Client: The target is a DUF473 domain-containing protein from Methanocella: MRLVALTGLSRDALNELSRRRVRTFEFHSANNVLAFSELSAGDRVFLVDASPSDLAPGLCGCIATIKAFDTRMQHVFFSSPGQSEEVESMSARAQLSFYSLGKIKSIERVGLYEPIHVEVIEVTYCEAR

The starting binder is a nanobody: QVQLQESGGGLVQAGGSLRLSCAASGHLFGIIAMGWFRQAPGKEREFVGAIRSLFDPTSYADSVKDRFTISRDNAKNTVYLEMNNLKPEDTAVYYCAASRPDDSDPSNPSAYNYWGQGTQVTVSS

Backbone model:
Amino acid sequence: MRLVALTGLSRDALNELSRRRVRTFEFHSANNVLAFSELSAGDRVFLVDASPSDLAPGLCGCIATIKAFDTRMQHVFFSSPGQSEEVESMSARAQLSFYSLGKIKSIERVGLYEPIHVEVIEVTYCEAR
Amino acid sequence: QVQLQESGGGLVQAGGSLRLSCAASGHLFGIIAMGWFRQAPGKEREFVGAIRSLFDPTSYADSVKDRFTISRDNAKNTVYLEMNNLKPEDTAVYYCAASRPDDSDPSNPSAYNYWGQGTQVTVSS
């Protein structure tokens, strides 16, 4: 199944999701926050404890269903003589429910500020690393 | 539909060791934990330990910590309970159990959806 990947989660966070039916997560990285621009409640996502640069086939993680999410934009305006700039900062908060375990078969690499897509197969176990 | 079959029980002298196995079959996708419980005659079912399907974290009852070890062979869909330094109070029927996601404490039997038939362990002094 082709899923959006949410990356950089801790092993403890993934284990807590698999133990409980529903958990709320906050995301701050560009890849993760932008992922929500193509997601809706009811969609499935793949959660993995690797950074985007460390993604590889064979990595294991959680397949989860989105229950709800919101995104927040923070902007900080500053100015100095002869210059002004607005900096935008985004975060996403998602309520996710555990569906199953999955393993990456392949990774669709895209640009720096785009969602990451993975081909995932469902598995029964994820070995310790 | 998940079937669990325990094996490896028997009679052993105090201070000895025994290894129990739990073979799992059926629809195993979505199982997130395998647990061991035990029940001595006239007592309630007691938590022994559990292993999770994601990265193999383990937990144990205080009474067996440092003596018992849970491990898994993914190729065989089998979970093991290695019991060392056995004591007469470890005598019980040992049950394997499997859980889907649940908000309950994993030490609570009600957190587990599937159960094996049990295997007898008897520790003589």

How does it sit on the target?

Consultant: Every structure and binding outcome here is a computed prediction, not a measurement. Numbering is sequential along each chain, with no antibody scheme.

The binder's CDR2 lies against the target's C-terminal loop. Its S53 and F55 form backbone hydrogen bonds with target C126, while its L54 nestles among target L14, N15, L101 and C126. In CDR1, F29 rests on target E122, V123 and T124, and I32 on target S18 and F98. Framework residues R72, N74 and N77 gather around target Y125, and CDR3 reaches target R19, R21 and F98. This design is the current lead.

Client: What does F29I/L54H do to the binder?

Consultant: It is predicted to weaken binding sharply. F29 and L54 both lie against the target, whereas the mutant cannot be placed reliably. A polar histidine may suit target L14 and L101 poorly, but either mutation could be responsible.

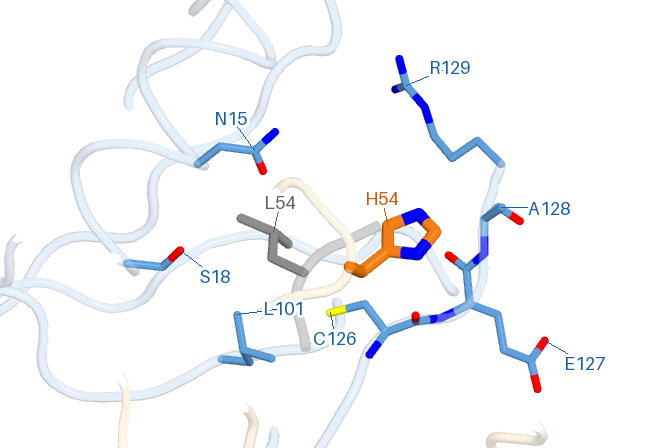
L54H near target N15, L101 and C126, with the old side chain gray, the new one orange and target residues blue. In every panel, a dashed line is a polar contact in that particular model; the text follows the consensus of the predictions, so the two can differ.

Client: What about I32S/R52G?

Consultant: Predicted binding weakens greatly. In the current lead, I32 covers target S18 and F98, and R52 hydrogen-bonds to target S18 and the N15 backbone. The mutant has no dependable pose. Shrinking both side chains probably strips away those contacts, though their effects cannot be separated.

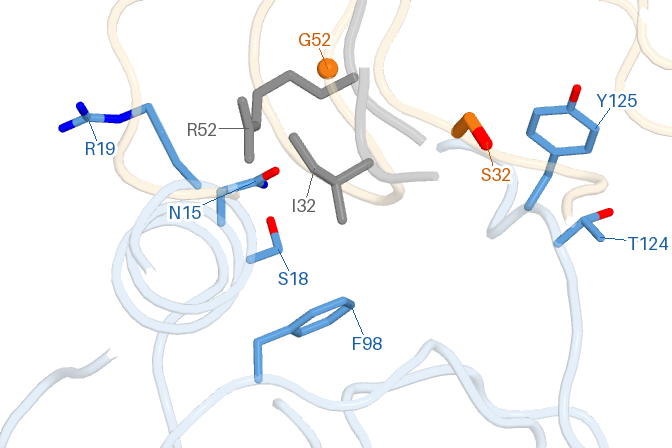
I32S/R52G overlaid on the earlier pose, near target N15, S18, R19 and F98.

Client: And F55H alone?

Consultant: This mutation is predicted to weaken binding severely. The binder's F55 leans on target R11 and C126, and with histidine no convincing complex forms. Histidine could offer the same backbone hydrogen bond, so the larger, less polar phenyl ring seems to matter.

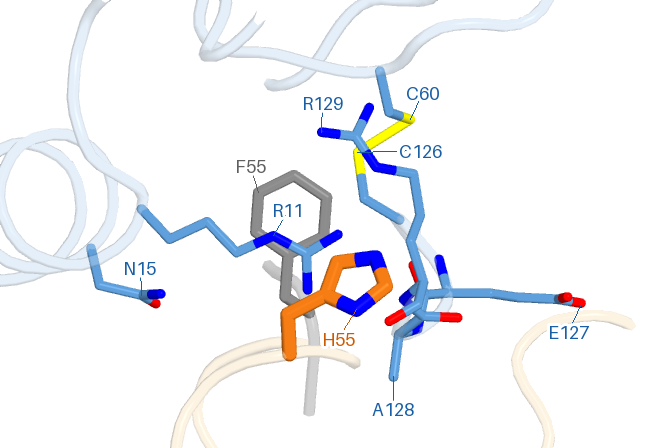
F55H overlaid on the earlier pose, near target R11, N15 and C126.

Client: How does S53W/F55Y fare?

Consultant: Binding is expected to weaken greatly. Both original residues pair with the backbone of target C126, while the mutant's placement is uncertain. Tryptophan's bulk or tyrosine's added hydroxyl might disturb that close fit.

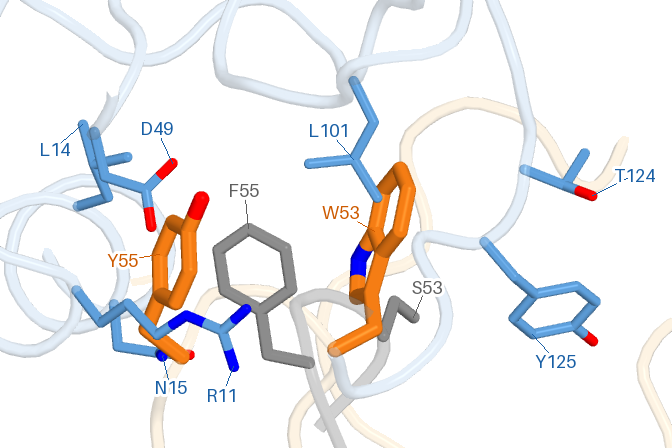
S53W/F55Y overlaid on the earlier pose, near target R11, L14, T124 and Y125.

Client: What happens with S53N?

Consultant: It is predicted to strengthen binding, and becomes the current lead. N53 keeps the backbone pairing with target C126 and adds a hydrogen bond to the backbone of target T124. The longer amide side chain plausibly reaches a partner that serine cannot.

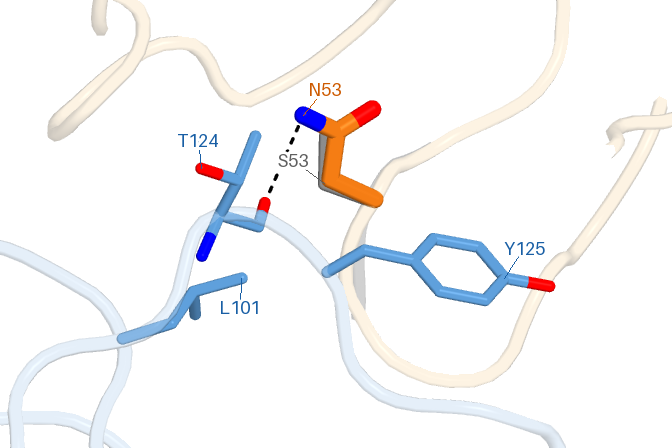
S53N with target L101, T124 and Y125.

Client: What does F29Y do?

Consultant: Predicted binding is essentially unchanged, so the mutation is not kept. Either ring rests against target E122 and V123, and the hydroxyl finds no new partner.

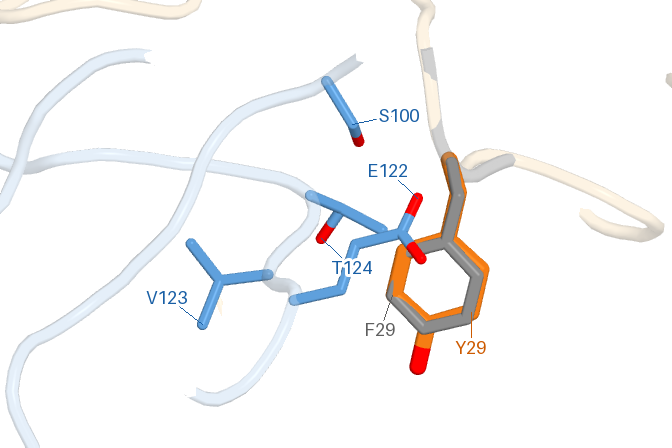
F29Y with target S100, E122, V123 and T124.

Client: And N53S/L54W?

Consultant: The pair is predicted to weaken binding drastically. It gives up N53's bond to target T124 and enlarges the leucine beside target L14 and L101, leaving no reliable pose. Since the starting design docks with serine at 53, the collapse points to L54W, probably too bulky for that space.

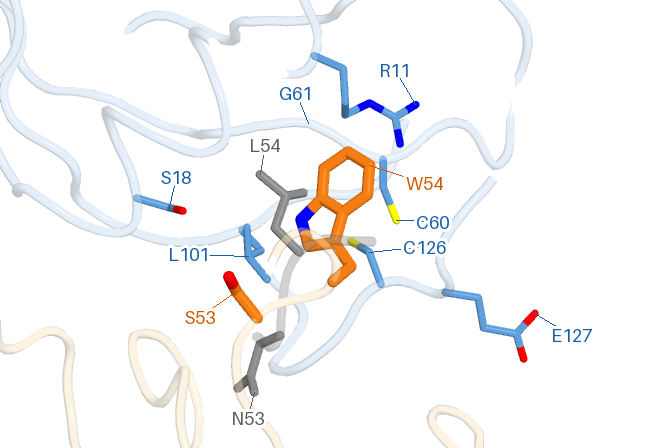
N53S/L54W with target R11, S18, L101 and C126.

Client: What about F55L?

Consultant: Modelled binding weakens greatly. F55's ring lies against target R11 and C126, but the leucine mutant finds no trustworthy position. Taken with F55H, this suggests that neither hydrophobicity nor a ring alone is enough, and that phenylalanine's size and shape count.

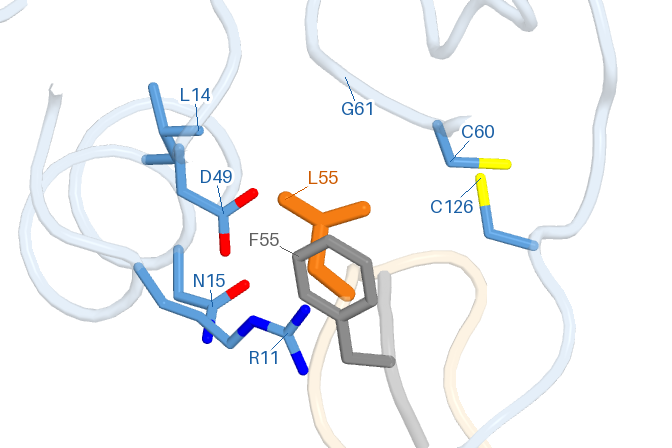
F55L with target R11, L14 and C126.

Client: How does F29Y/P57G compare?

Consultant: It is predicted to strengthen binding, and both mutations join N53 in the current lead. Y29 still meets target E122 and V123. P57 only grazes target N15, and G57 has no lasting contact. Elsewhere, binder N77 gains a hydrogen bond to target Y125, while binder R52 stops leaning on target R19. Because F29Y alone is neutral, P57G appears to make the difference, perhaps by letting CDR2 relax.

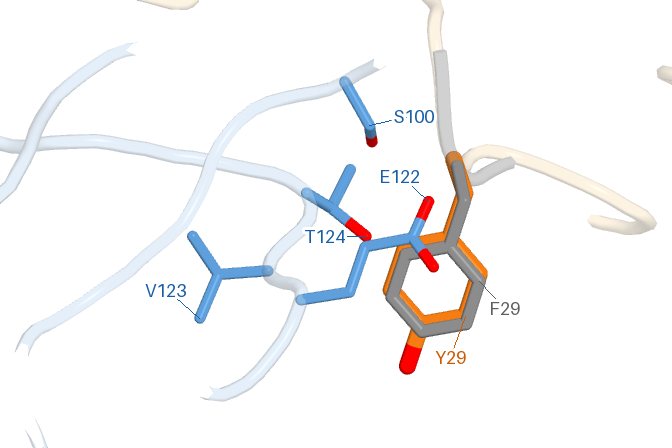
F29Y beside target E122, V123 and T124.

Client: What does N108D do?

Consultant: It leaves predicted binding about the same and is not adopted. Neither residue at this CDR3 position keeps in touch with the target.

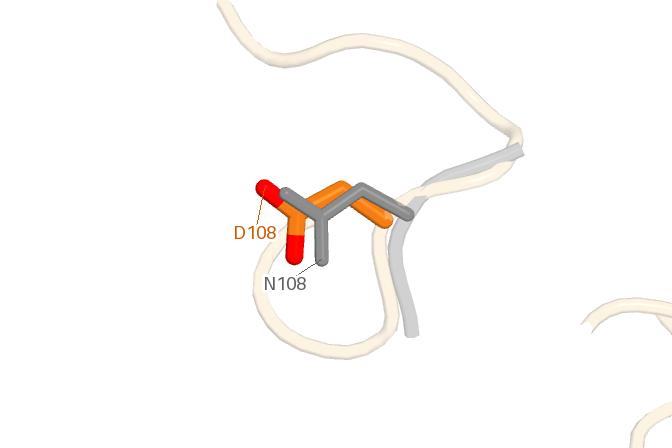
N108D, with no target residue near enough to draw.

Client: And Y29F/D56G?

Consultant: No real change in binding is predicted, so the current lead stays. F29 retains the contacts with target E122 and V123. D56 lies against target E127 and A128 and hydrogen-bonds to the A128 backbone, whereas G56 merely brushes target C126. Binder R72 gains a hydrogen bond to the C126 backbone, which may offset the loss.

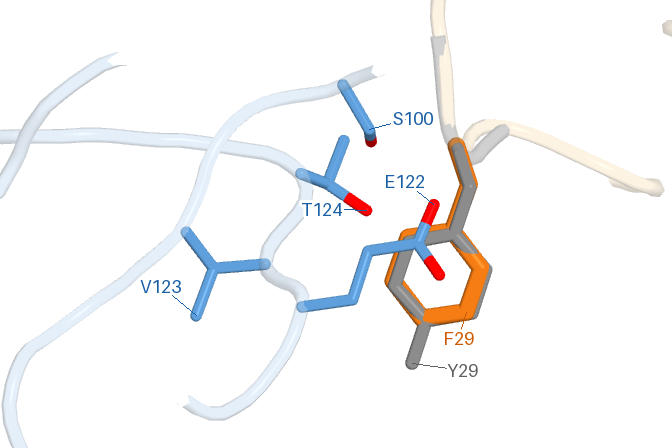
Y29F with target S100, E122, V123 and T124.

Client: What about D56W?

Consultant: That is predicted to weaken binding severely. Aspartate's contacts with target E127 and A128 give way to an uncertain pose. Since glycine is tolerated here in the previous mutant, tryptophan's bulk is a likelier cause than the missing aspartate.

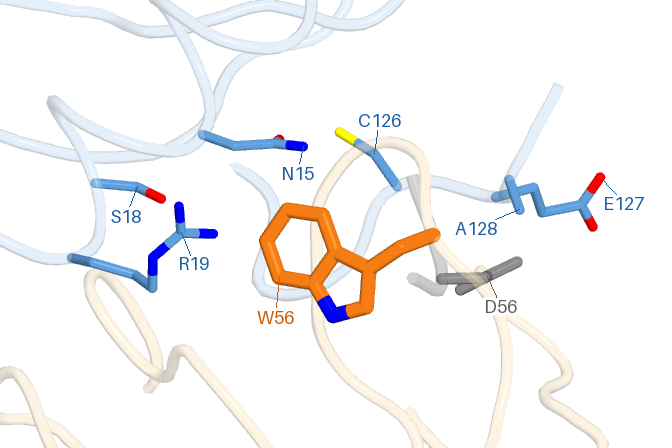
D56W with target N15, C126, E127 and A128.

Client: How does I31T fare?

Consultant: It is expected to weaken binding. Both residues only skim target T124, and binder P101 loses its contact with target S18. The contacts explain little, though a nonpolar side chain here may help shape CDR1.

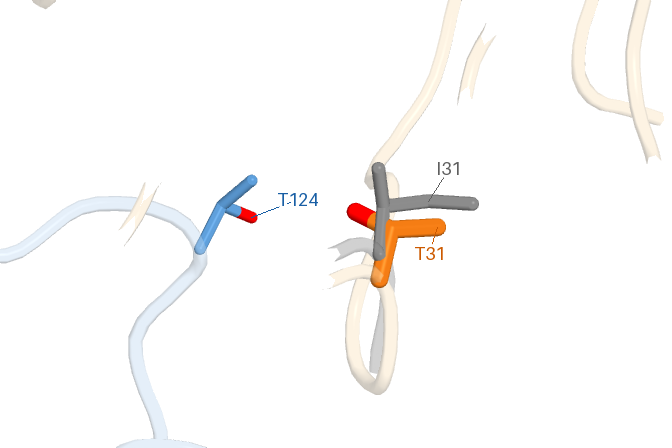
I31T beside target T124.

Client: And N113D?

Consultant: Computed binding holds steady, and the mutation is left behind. This CDR3 position has no persistent target contact before or after, so the added charge apparently has nothing to engage.

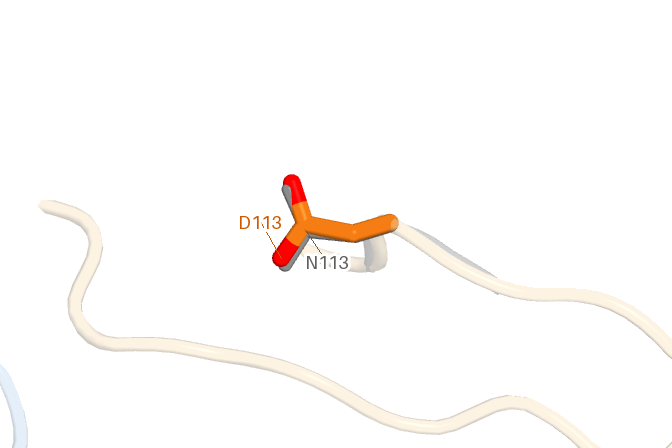
N113D, with no target residue within drawing range.

Client: What does D102N change?

Consultant: Binding is predicted to stay much the same, so D102 remains. Its hydrogen bond with target R19 runs backbone to backbone and survives, which may explain why the charge is dispensable. Binder N77 loses its hydrogen bond to target Y125 at no evident cost.

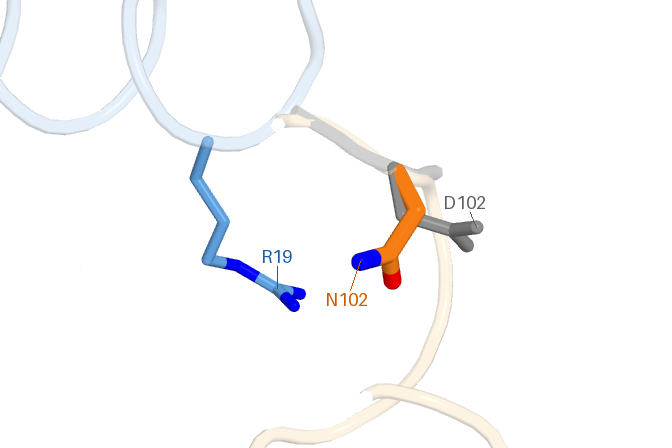
D102N beside target R19.

Client: What about R52V/P106R?

Consultant: Together they are predicted to weaken binding. R52 rests against target N15, which V52 hardly reaches. R106 keeps proline's contact with target R19 but brings positive charges together, and binder P101 parts from target S18. Lost packing, repulsion or both could be responsible.

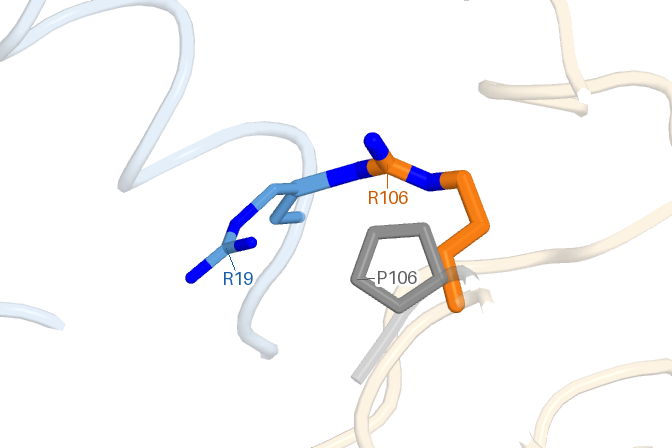
P106R beside target R19.

Client: How does I31L compare?

Consultant: It is predicted to strengthen binding and becomes the current lead. Leucine, like isoleucine, only grazes target T124, but neighbouring binder G30 gains a hydrogen bond from its backbone to target S100. The benefit may therefore come through loop shape. Binder P101 loses target S18 here too, so that loss alone is unlikely to explain I31T.

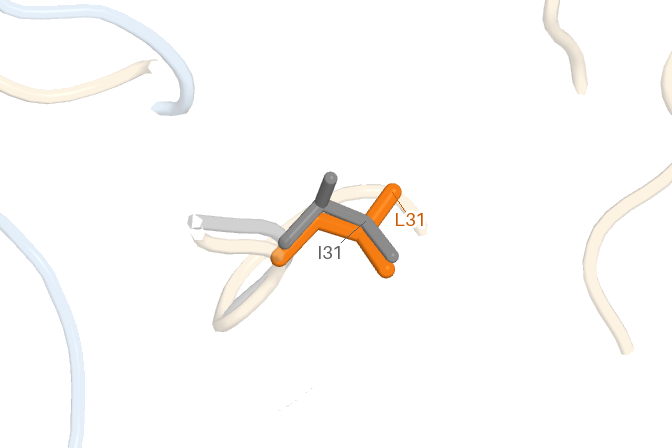
I31L, with no target residue close enough to show.

Client: And L28W/R52L?

Consultant: Predicted binding weakens sharply. L28 lightly touches target T124 and Y125, while R52 lies against target N15 and hydrogen-bonds to its backbone. The mutant has no credible placement. Leucine's side chain cannot make that bond and tryptophan may crowd CDR1, but neither mutation is isolated.

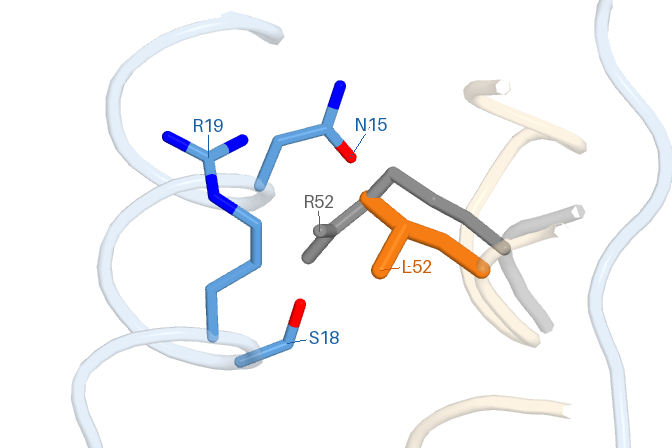
R52L with target N15, S18 and R19.

Client: Which design comes out best overall?

Consultant: The one carrying F29Y/I31L/S53N/P57G. It has a confidently modelled interface and is predicted to bind far more strongly than the start: QVQLQESGGGLVQAGGSLRLSCAASGHLYGLIAMGWFRQAPGKEREFVGAIRNLFDGTSYADSVKDRFTISRDNAKNTVYLEMNNLKPEDTAVYYCAASRPDDSDPSNPSAYNYWGQGTQVTVSS

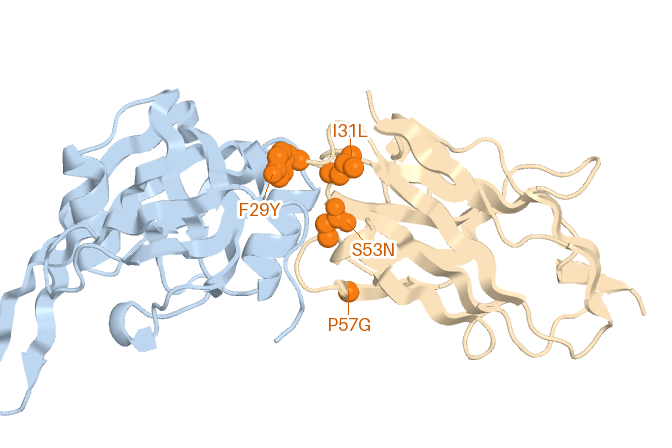
The whole final complex, with the target pale blue, the binder pale orange and side chains that differ from the start as orange spheres.

Client: So what does this target want from a binder?

Consultant: The predictions favor a CDR2 fitted closely to the target's C-terminal loop. Asparagine at binder position 53 bonds to the target backbone at T124 and C126. Leucine at 54 fits among target L14, N15, L101 and C126, and phenylalanine at 55 lies against target R11 and L14 while pairing with the C126 backbone. Arginine at 52, against target N15, seems worth keeping, though its replacements all come with another mutation.

Around that core, they favor phenylalanine or tyrosine at 29 against target E122 and V123. Binder I32 and P101 cover target F98, the framework surrounds target Y125, and the CDR3 backbone bonds to target R19. Leucine at 31 and glycine at 57 appear to help indirectly, so residues with little contact deserve attention too.

The predictions argue against tryptophan at 54 or 56, histidine or leucine at 55, and threonine at 31. A positive charge at 106, beside target R19, is also suspect, while exchanging asparagine and aspartate at 102, 108 or 113 makes little predicted difference.